An aspartate on a loop, with a strand tyrosine to one side and a helix proline to the other, marked this site on an HTH cro/C1-type domain-containing protein from Eubacteriales. The binder was a nanobody, numbered here sequentially along its chain. All structures and all gains or losses in binding were computed, and none was checked by experiment.

Target sequence: MQKKEIIEITDYPIYYVDIMPVMEAKGISKNSLCRMTGIAYNALQRYCKSEIKRVDLDVISRICKALECDISEIIIKDED

Starting nanobody: QVQLVESGGGLVQAGGSLRLSCAASGSPRRFNRMGWYRQAPGKQRDFLAVIRSSGITIYADSVKGRFTISRDNAKNTAYLQMNSLKVEDTAVYYCAARYVRDDGEDYWGQGTQVTVSS

In silico complex, binder last:
Amino acid sequence: MQKKEIIEITDYPIYYVDIMPVMEAKGISKNSLCRMTGIAYNALQRYCKSEIKRVDLDVISRICKALECDISEIIIKDED
Amino acid sequence: QVQLVESGGGLVQAGGSLRLSCAASGSPRRFNRMGWYRQAPGKQRDFLAVIRSSGITIYADSVKGRFTISRDNAKNTAYLQMNSLKVEDTAVYYCAARYVRDDGEDYWGQGTQVTVSS
């Protein structure tokens, strides 16, 4: 019986949420985005501050619809 | 300590051009994004453009086609090329930079005056 090799990923790219540049470019305030998406202000604030490490795909979908942008414009690969 | 210093402002006639620079010092690593804003007397600060470390740019509609943001990652420096300047572009121009990944802070320069005369 051959022992199965355990492969562990330890060096991987980091992605982060950064919606503020798209909001600013389109002139959409936090309050307006809340009204458009139905997302609670405190939750949206954490997206604006990039404090989110886990995302609800439904929330991301509503934000992208409201901002008329693709997911790649607000979920960013850290190139460092 | 991190410090952002804007330069390249001044007096220019309408239709003219200026190139602003924003040099970062004291930063141990590259900012996730660098951007330009402006504020005219009595008005709120306006977003103009941002550039991500990848080189991807985002512009306000009001300056698209006239202004170009760029950056030199090795020098940790951002630039704003401003063409076809109008009197309405008169403002103090601010550089901003942000580390996003580590819950980082926004850093702001002191601003540089741009005055466009007719």

At the start, the nanobody's Arg33 and Arg52 formed salt bridges with that aspartate, the target's Asp18. Its Arg30 and Arg101 paired with the target's acidic tail, which runs from Asp78 to Asp80. Each mutant was built on the best design so far and compared with it.

The first mutant, Arg52 to Met in CDR2 with Val100 to Lys in CDR3, sharply decreased predicted affinity. Methionine still touched the target's Ile76 but could not replace arginine's bonds to Asp18 and Glu73. Lys100 left the target's Tyr16 for the tail, where the binder's Arg30 and Arg101 lost their salt bridges.

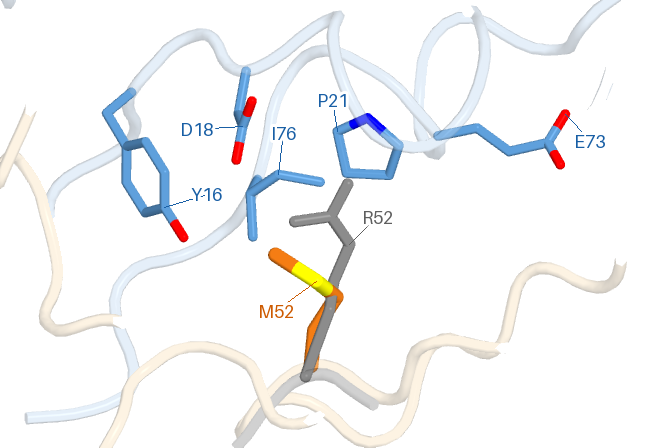
Arg52 to Met near the target's Asp18 and Ile76, with the old side chain gray, the new one orange and target residues blue. These views use one predicted model apiece and draw its polar contacts as dashes; only those that persist from model to model count as bonds in the text.

With Ser53 to Lys, Ile56 to Leu and Gly104 to Pro, predicted affinity was essentially unchanged. Lys53 in CDR2 gained salt bridges to the target's Asp78 and Asp80, while the other two made little or no contact. Extra charge pairs did not guarantee a benefit.

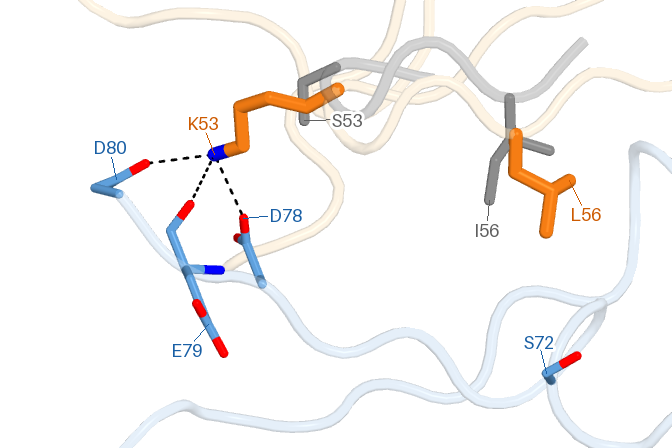
Ser53 to Lys and Ile56 to Leu near the target's Ser72, Asp78 and Asp80.

Pro28 to Asp, Ser53 to Lys, Ser54 to Asn and Gly104 to Pro together increased predicted affinity. Lys53 again paired with the target's Asp78, and Asn54 packed against Glu79, forming a backbone-to-backbone hydrogen bond. Asp28 and Pro104 made no steady contact, so the closer hold on the tail was the likeliest explanation. All four were kept.

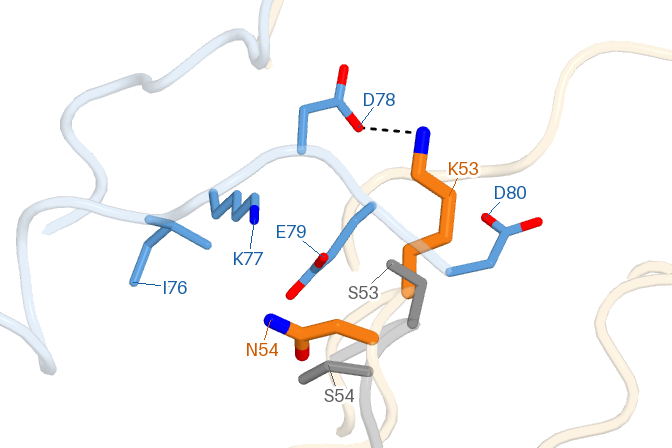
Ser53 to Lys and Ser54 to Asn beside the target's Asp78 and Glu79.

Predicted affinity decreased with Arg30 to Ile, Asn32 to Thr, Lys53 to Ser and Ile56 to Leu. Removing the positive charges in CDR1 and CDR2 cost salt bridges to the target's Asp80 and Asp78, and the binder's Asn54 lost its backbone bond. Serine's hydrogen bond to Asp78 apparently did not compensate.

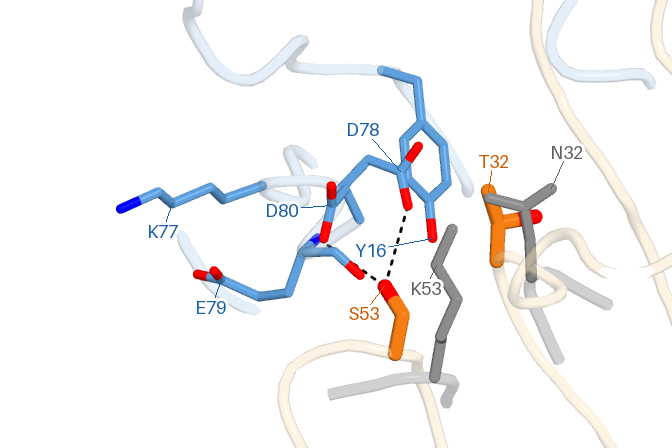
Lys53 to Ser and Asn32 to Thr near the target's Asp78 and Tyr16.

Arg52 to Tyr with Arg101 to Ser raised predicted affinity, and both were carried forward. Tyrosine exchanged the salt bridge with the target's Asp18 for a hydrogen bond and packed against Tyr16 and Ile76, plausibly suiting a partly nonpolar surface. Ser101 gave up arginine's contacts, while the binder's Asn54 gained a bond to the target's Lys77 backbone.

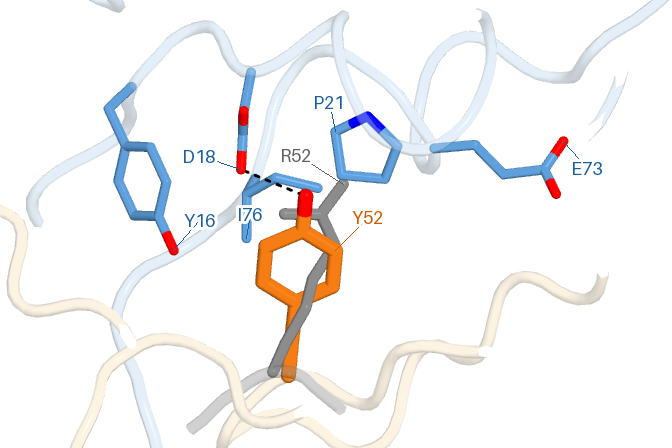
Arg52 to Tyr among the target's Tyr16, Asp18 and Ile76.

Combining Arg33 to Lys in CDR1 with Tyr59 to Lys in CDR2 lowered predicted affinity. Lys33 preserved the salt bridge to the target's Asp18 but lost the packing on Pro21, suggesting that arginine's broad, flat end supplied more than charge. Position 59 only grazed the target either way.

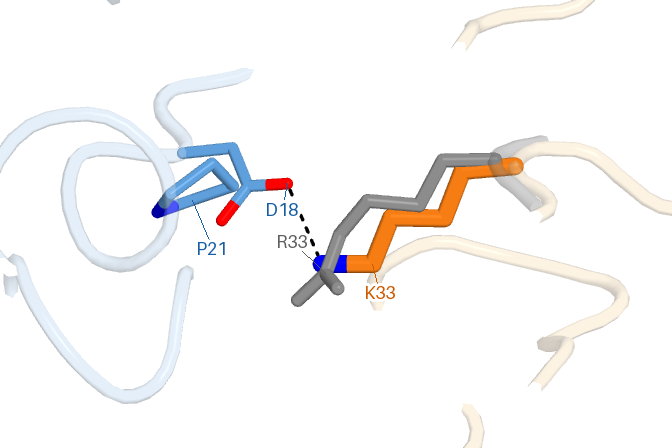
Arg33 to Lys beside the target's Asp18 and Pro21.

Asn32 to Thr with Tyr52 to Arg decreased predicted affinity. Thr32 lacked asparagine's hydrogen bond to the target's Asp78. Arg52 restored the salt bridge to Asp18 but gave up the packing on Tyr16.

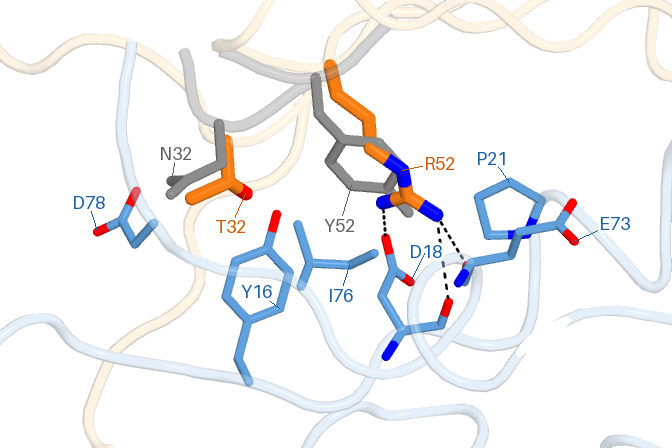
Tyr52 to Arg and Asn32 to Thr near the target's Tyr16, Asp18 and Asp78.

Arg33 to Lys, Val50 to Tyr, Lys53 to Arg and Arg98 to Ser produced a large decrease in predicted affinity. The nanobody adopted a different pose, in which Lys33 had no steady partner and the bulky Tyr50 no longer packed on the target's Pro21. With the whole interface rearranged, no single mutation could be blamed.

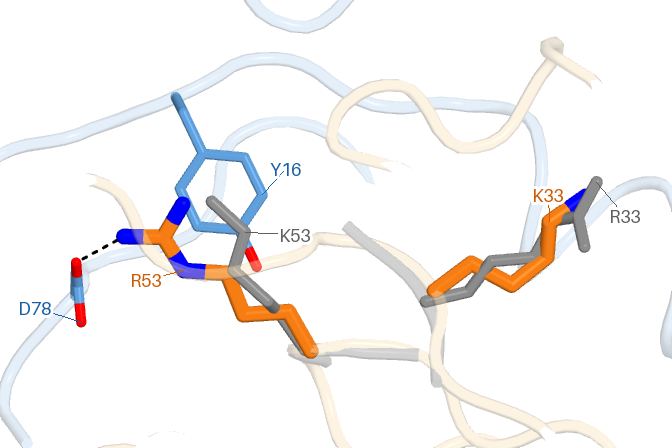
Lys53 to Arg and Arg33 to Lys, with the old binder overlaid on the new pose and the target's Tyr16 and Asp78 drawn.

For Asn32 to Phe, Asn54 to Phe, Ile56 to Phe and Val100 to Leu, predicted affinity fell steeply. All three rings packed on the target's Ile76, but the asparagines' hydrogen bonds to Lys77, Asp78 and Glu79 disappeared. Nonpolar bulk seemed a poor substitute along this charged stretch.

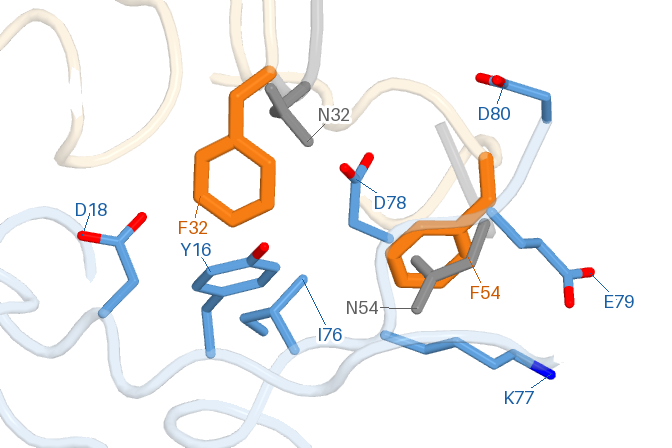
Asn54 to Phe and Asn32 to Phe near the target's Ile76, Lys77 and Asp78.

Arg30 to Ile with Val50 to Ile reduced predicted affinity. Ile50 packed on the target's Pro21 as valine had, whereas Ile30 lost the salt bridge to Asp80, the more evident cost.

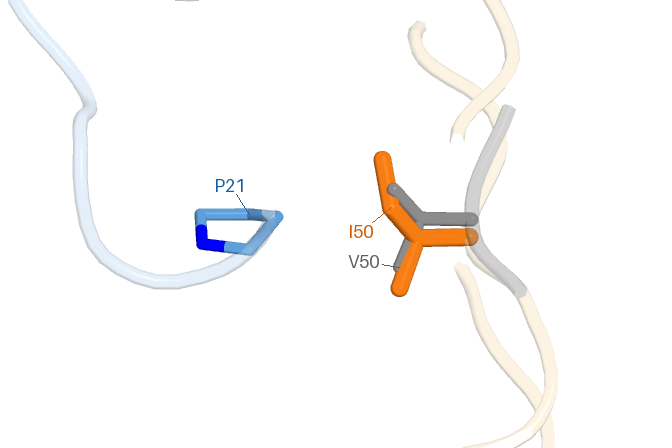
Val50 to Ile against the target's Pro21.

Predicted affinity increased with Ile56 to Leu, Glu105 to Asp and Asp106 to Pro, and all three were retained. Leu56 packed on the target's Glu73, which isoleucine had only brushed. Neither CDR3 mutation made steady contact, but the binder's nearby Arg98 gained bonds to the target's Asp18, Lys49 backbone and Ser50. Proline restricts backbone motion and may have helped position that loop.

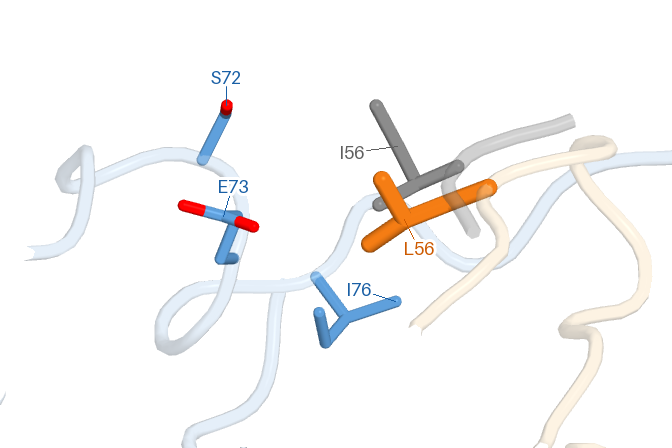
Ile56 to Leu near the target's Ser72, Glu73 and Ile76.

A large decrease in predicted affinity followed Arg30 to Glu, Arg33 to Phe, Val50 to Leu and Tyr52 to His. The pose shifted, and positions 33 and 52 both lost their bonds to the target's Asp18. Glu30 lost the pairing with Asp80, as expected when one acid replaces another's positive partner.

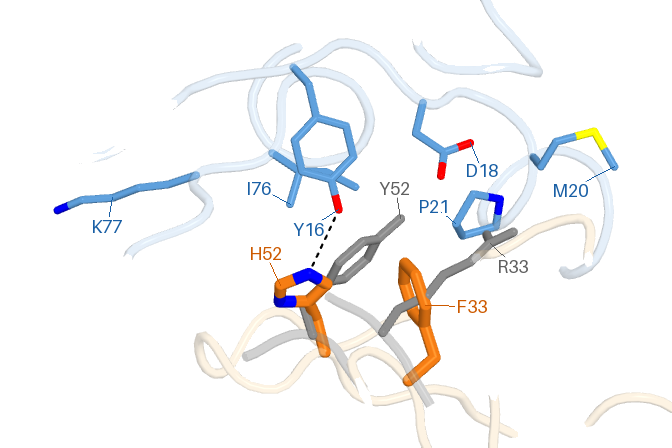
Tyr52 to His and Arg33 to Phe near the target's Tyr16, Asp18 and Pro21.

Arg33 to Tyr, Lys53 to Ser and Asn54 to Asp greatly decreased predicted affinity. The salt bridges from these positions to the target's Asp18 and Asp78 vanished. Asp54 also lost asparagine's hydrogen bonds and put a negative charge beside the target's Glu79, where repulsion was likely.

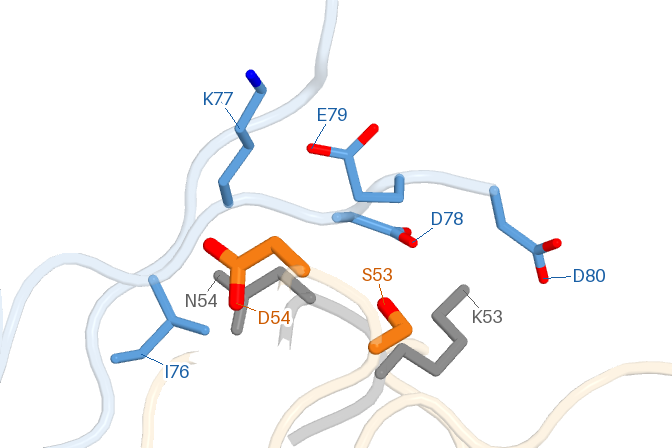
Asn54 to Asp and Lys53 to Ser beside the target's Asp78 and Glu79.

Reverting Tyr52 to Arg and Pro106 to Asp lowered predicted affinity. Arg52 regained its original bonds, but the binder's Arg98 lost those to the target's Asp18 and Ser50. The arginines may have competed for Asp18, or CDR3 may have loosened without its proline.

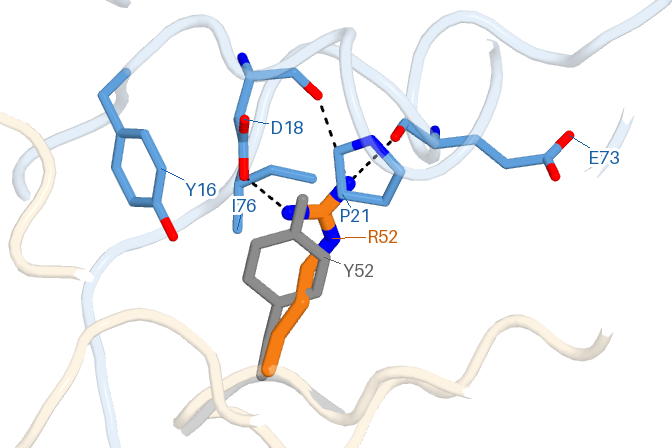
Tyr52 to Arg near the target's Asp18, Glu73 and Ile76.

Asn32 to Trp with Arg33 to Ile sent predicted affinity sharply down. Tryptophan spread across the target's Tyr16 and Ile76 but made no hydrogen bond to Asp78. Isoleucine could not pair with Asp18 and scarcely reached Pro21.

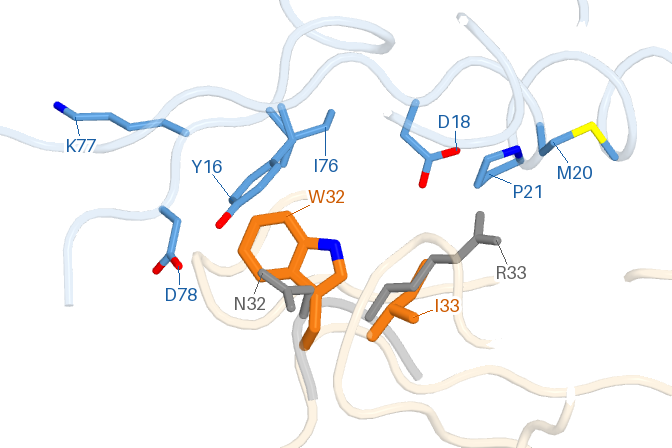
Asn32 to Trp and Arg33 to Ile near the target's Tyr16, Asp18 and Pro21.

Asn54 to Tyr with Pro104 to Lys decreased predicted affinity markedly. Tyr54 packed on the target's Lys77 without asparagine's hydrogen bonds. Pro104 had come to rest against the target's Lys49, and its replacement lost that contact, while the binder's Arg98 let go of Asp18 and Lys49.

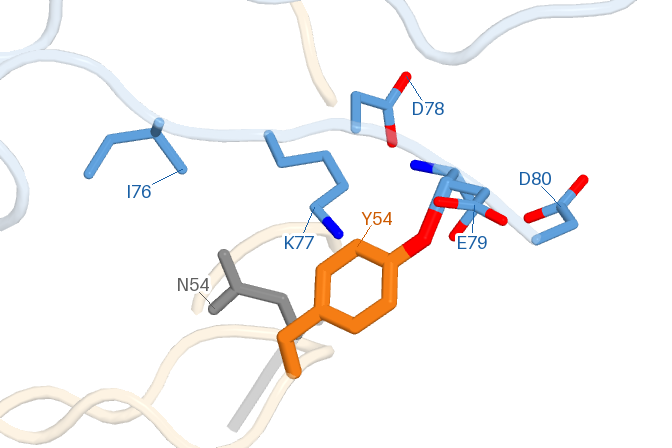
Asn54 to Tyr beside the target's Lys77 and Glu79.

Pairing Asn54 to Tyr with Pro104 to Gln decreased predicted affinity too, though less severely. Here Tyr54 made a hydrogen bond to the target's Glu79, and the binder's Arg98 held its partners. Since this mutant differed from the previous one only at 104, lysine was the costlier choice there, perhaps because the target's Lys49 is also positive.

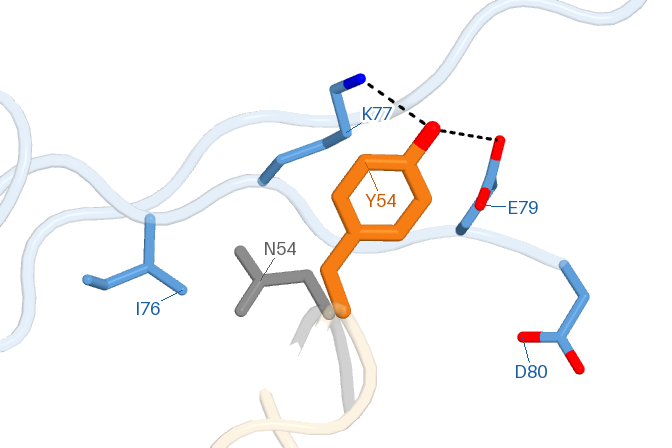
Asn54 to Tyr near the target's Ile76, Lys77, Glu79 and Asp80.

Asn32 to Tyr, Val50 to Leu and Arg98 to Lys left predicted affinity about level, and were not kept. Lys98 lost all of arginine's contacts, but Tyr32 packed broadly and hydrogen-bonded to the target's Asp18, possibly offsetting the loss. Leu50 stayed on Pro21.

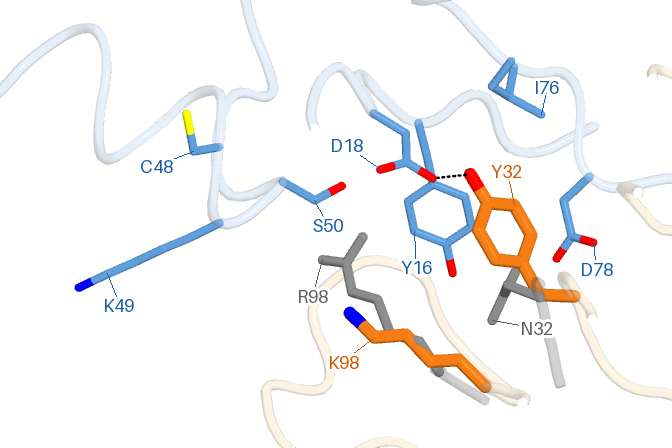
Asn32 to Tyr and Arg98 to Lys near the target's Tyr16, Asp18 and Lys49.

With Val50 to Thr, Ile58 to Leu and Val100 to Leu, predicted affinity declined. Each kept its target partners, so the contacts explained little, although the binder's Phe47 lost its packing on Pro21 and its Asn32 that on Tyr16.

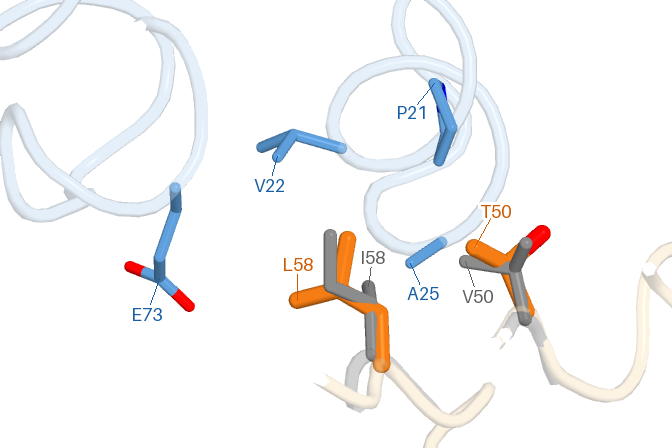
Ile58 to Leu and Val50 to Thr near the target's Pro21 and Val22.

The best design overall was the mutant that added Leu56, Asp105 and Pro106 to the earlier Asp28, Tyr52, Lys53, Asn54, Ser101 and Pro104. Its predicted affinity was far higher than the starting nanobody's, and its interface was modelled with confidence.

Final nanobody: QVQLVESGGGLVQAGGSLRLSCAASGSDRRFNRMGWYRQAPGKQRDFLAVIYKNGLTIYADSVKGRFTISRDNAKNTAYLQMNSLKVEDTAVYYCAARYVSDDPDPYWGQGTQVTVSS

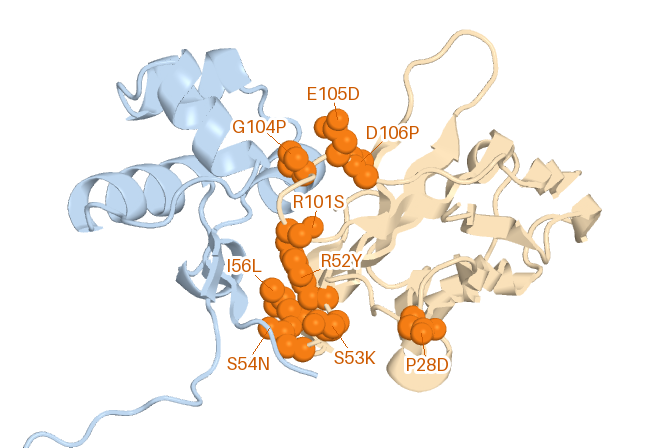
The final complex, with the target pale blue, the binder pale orange and side chains that differ from the start as orange spheres.

The predictions favored surrounding the target's Asp18 with Arg33, Tyr52 and Arg98, the first two also packing on Pro21 and Ile76 respectively. The acidic tail was best met by positive Arg30 and Lys53 and by small, polar Asn32 and Asn54. Nonpolar Phe47, Val50 and Ile58 covered the target's helix around Pro21, with the binder's Tyr37 bonding to Glu24. Leu56 lay on the target's Glu73, Val100 on Tyr16 and Pro104 on Lys49.

Because mutations came in groups, these preferences remained inferences. The predictions argued against replacing Arg33, even with lysine, and against removing the positive charges facing the tail or putting acids there. They also disfavored aromatic rings at 54 and lysine at 104.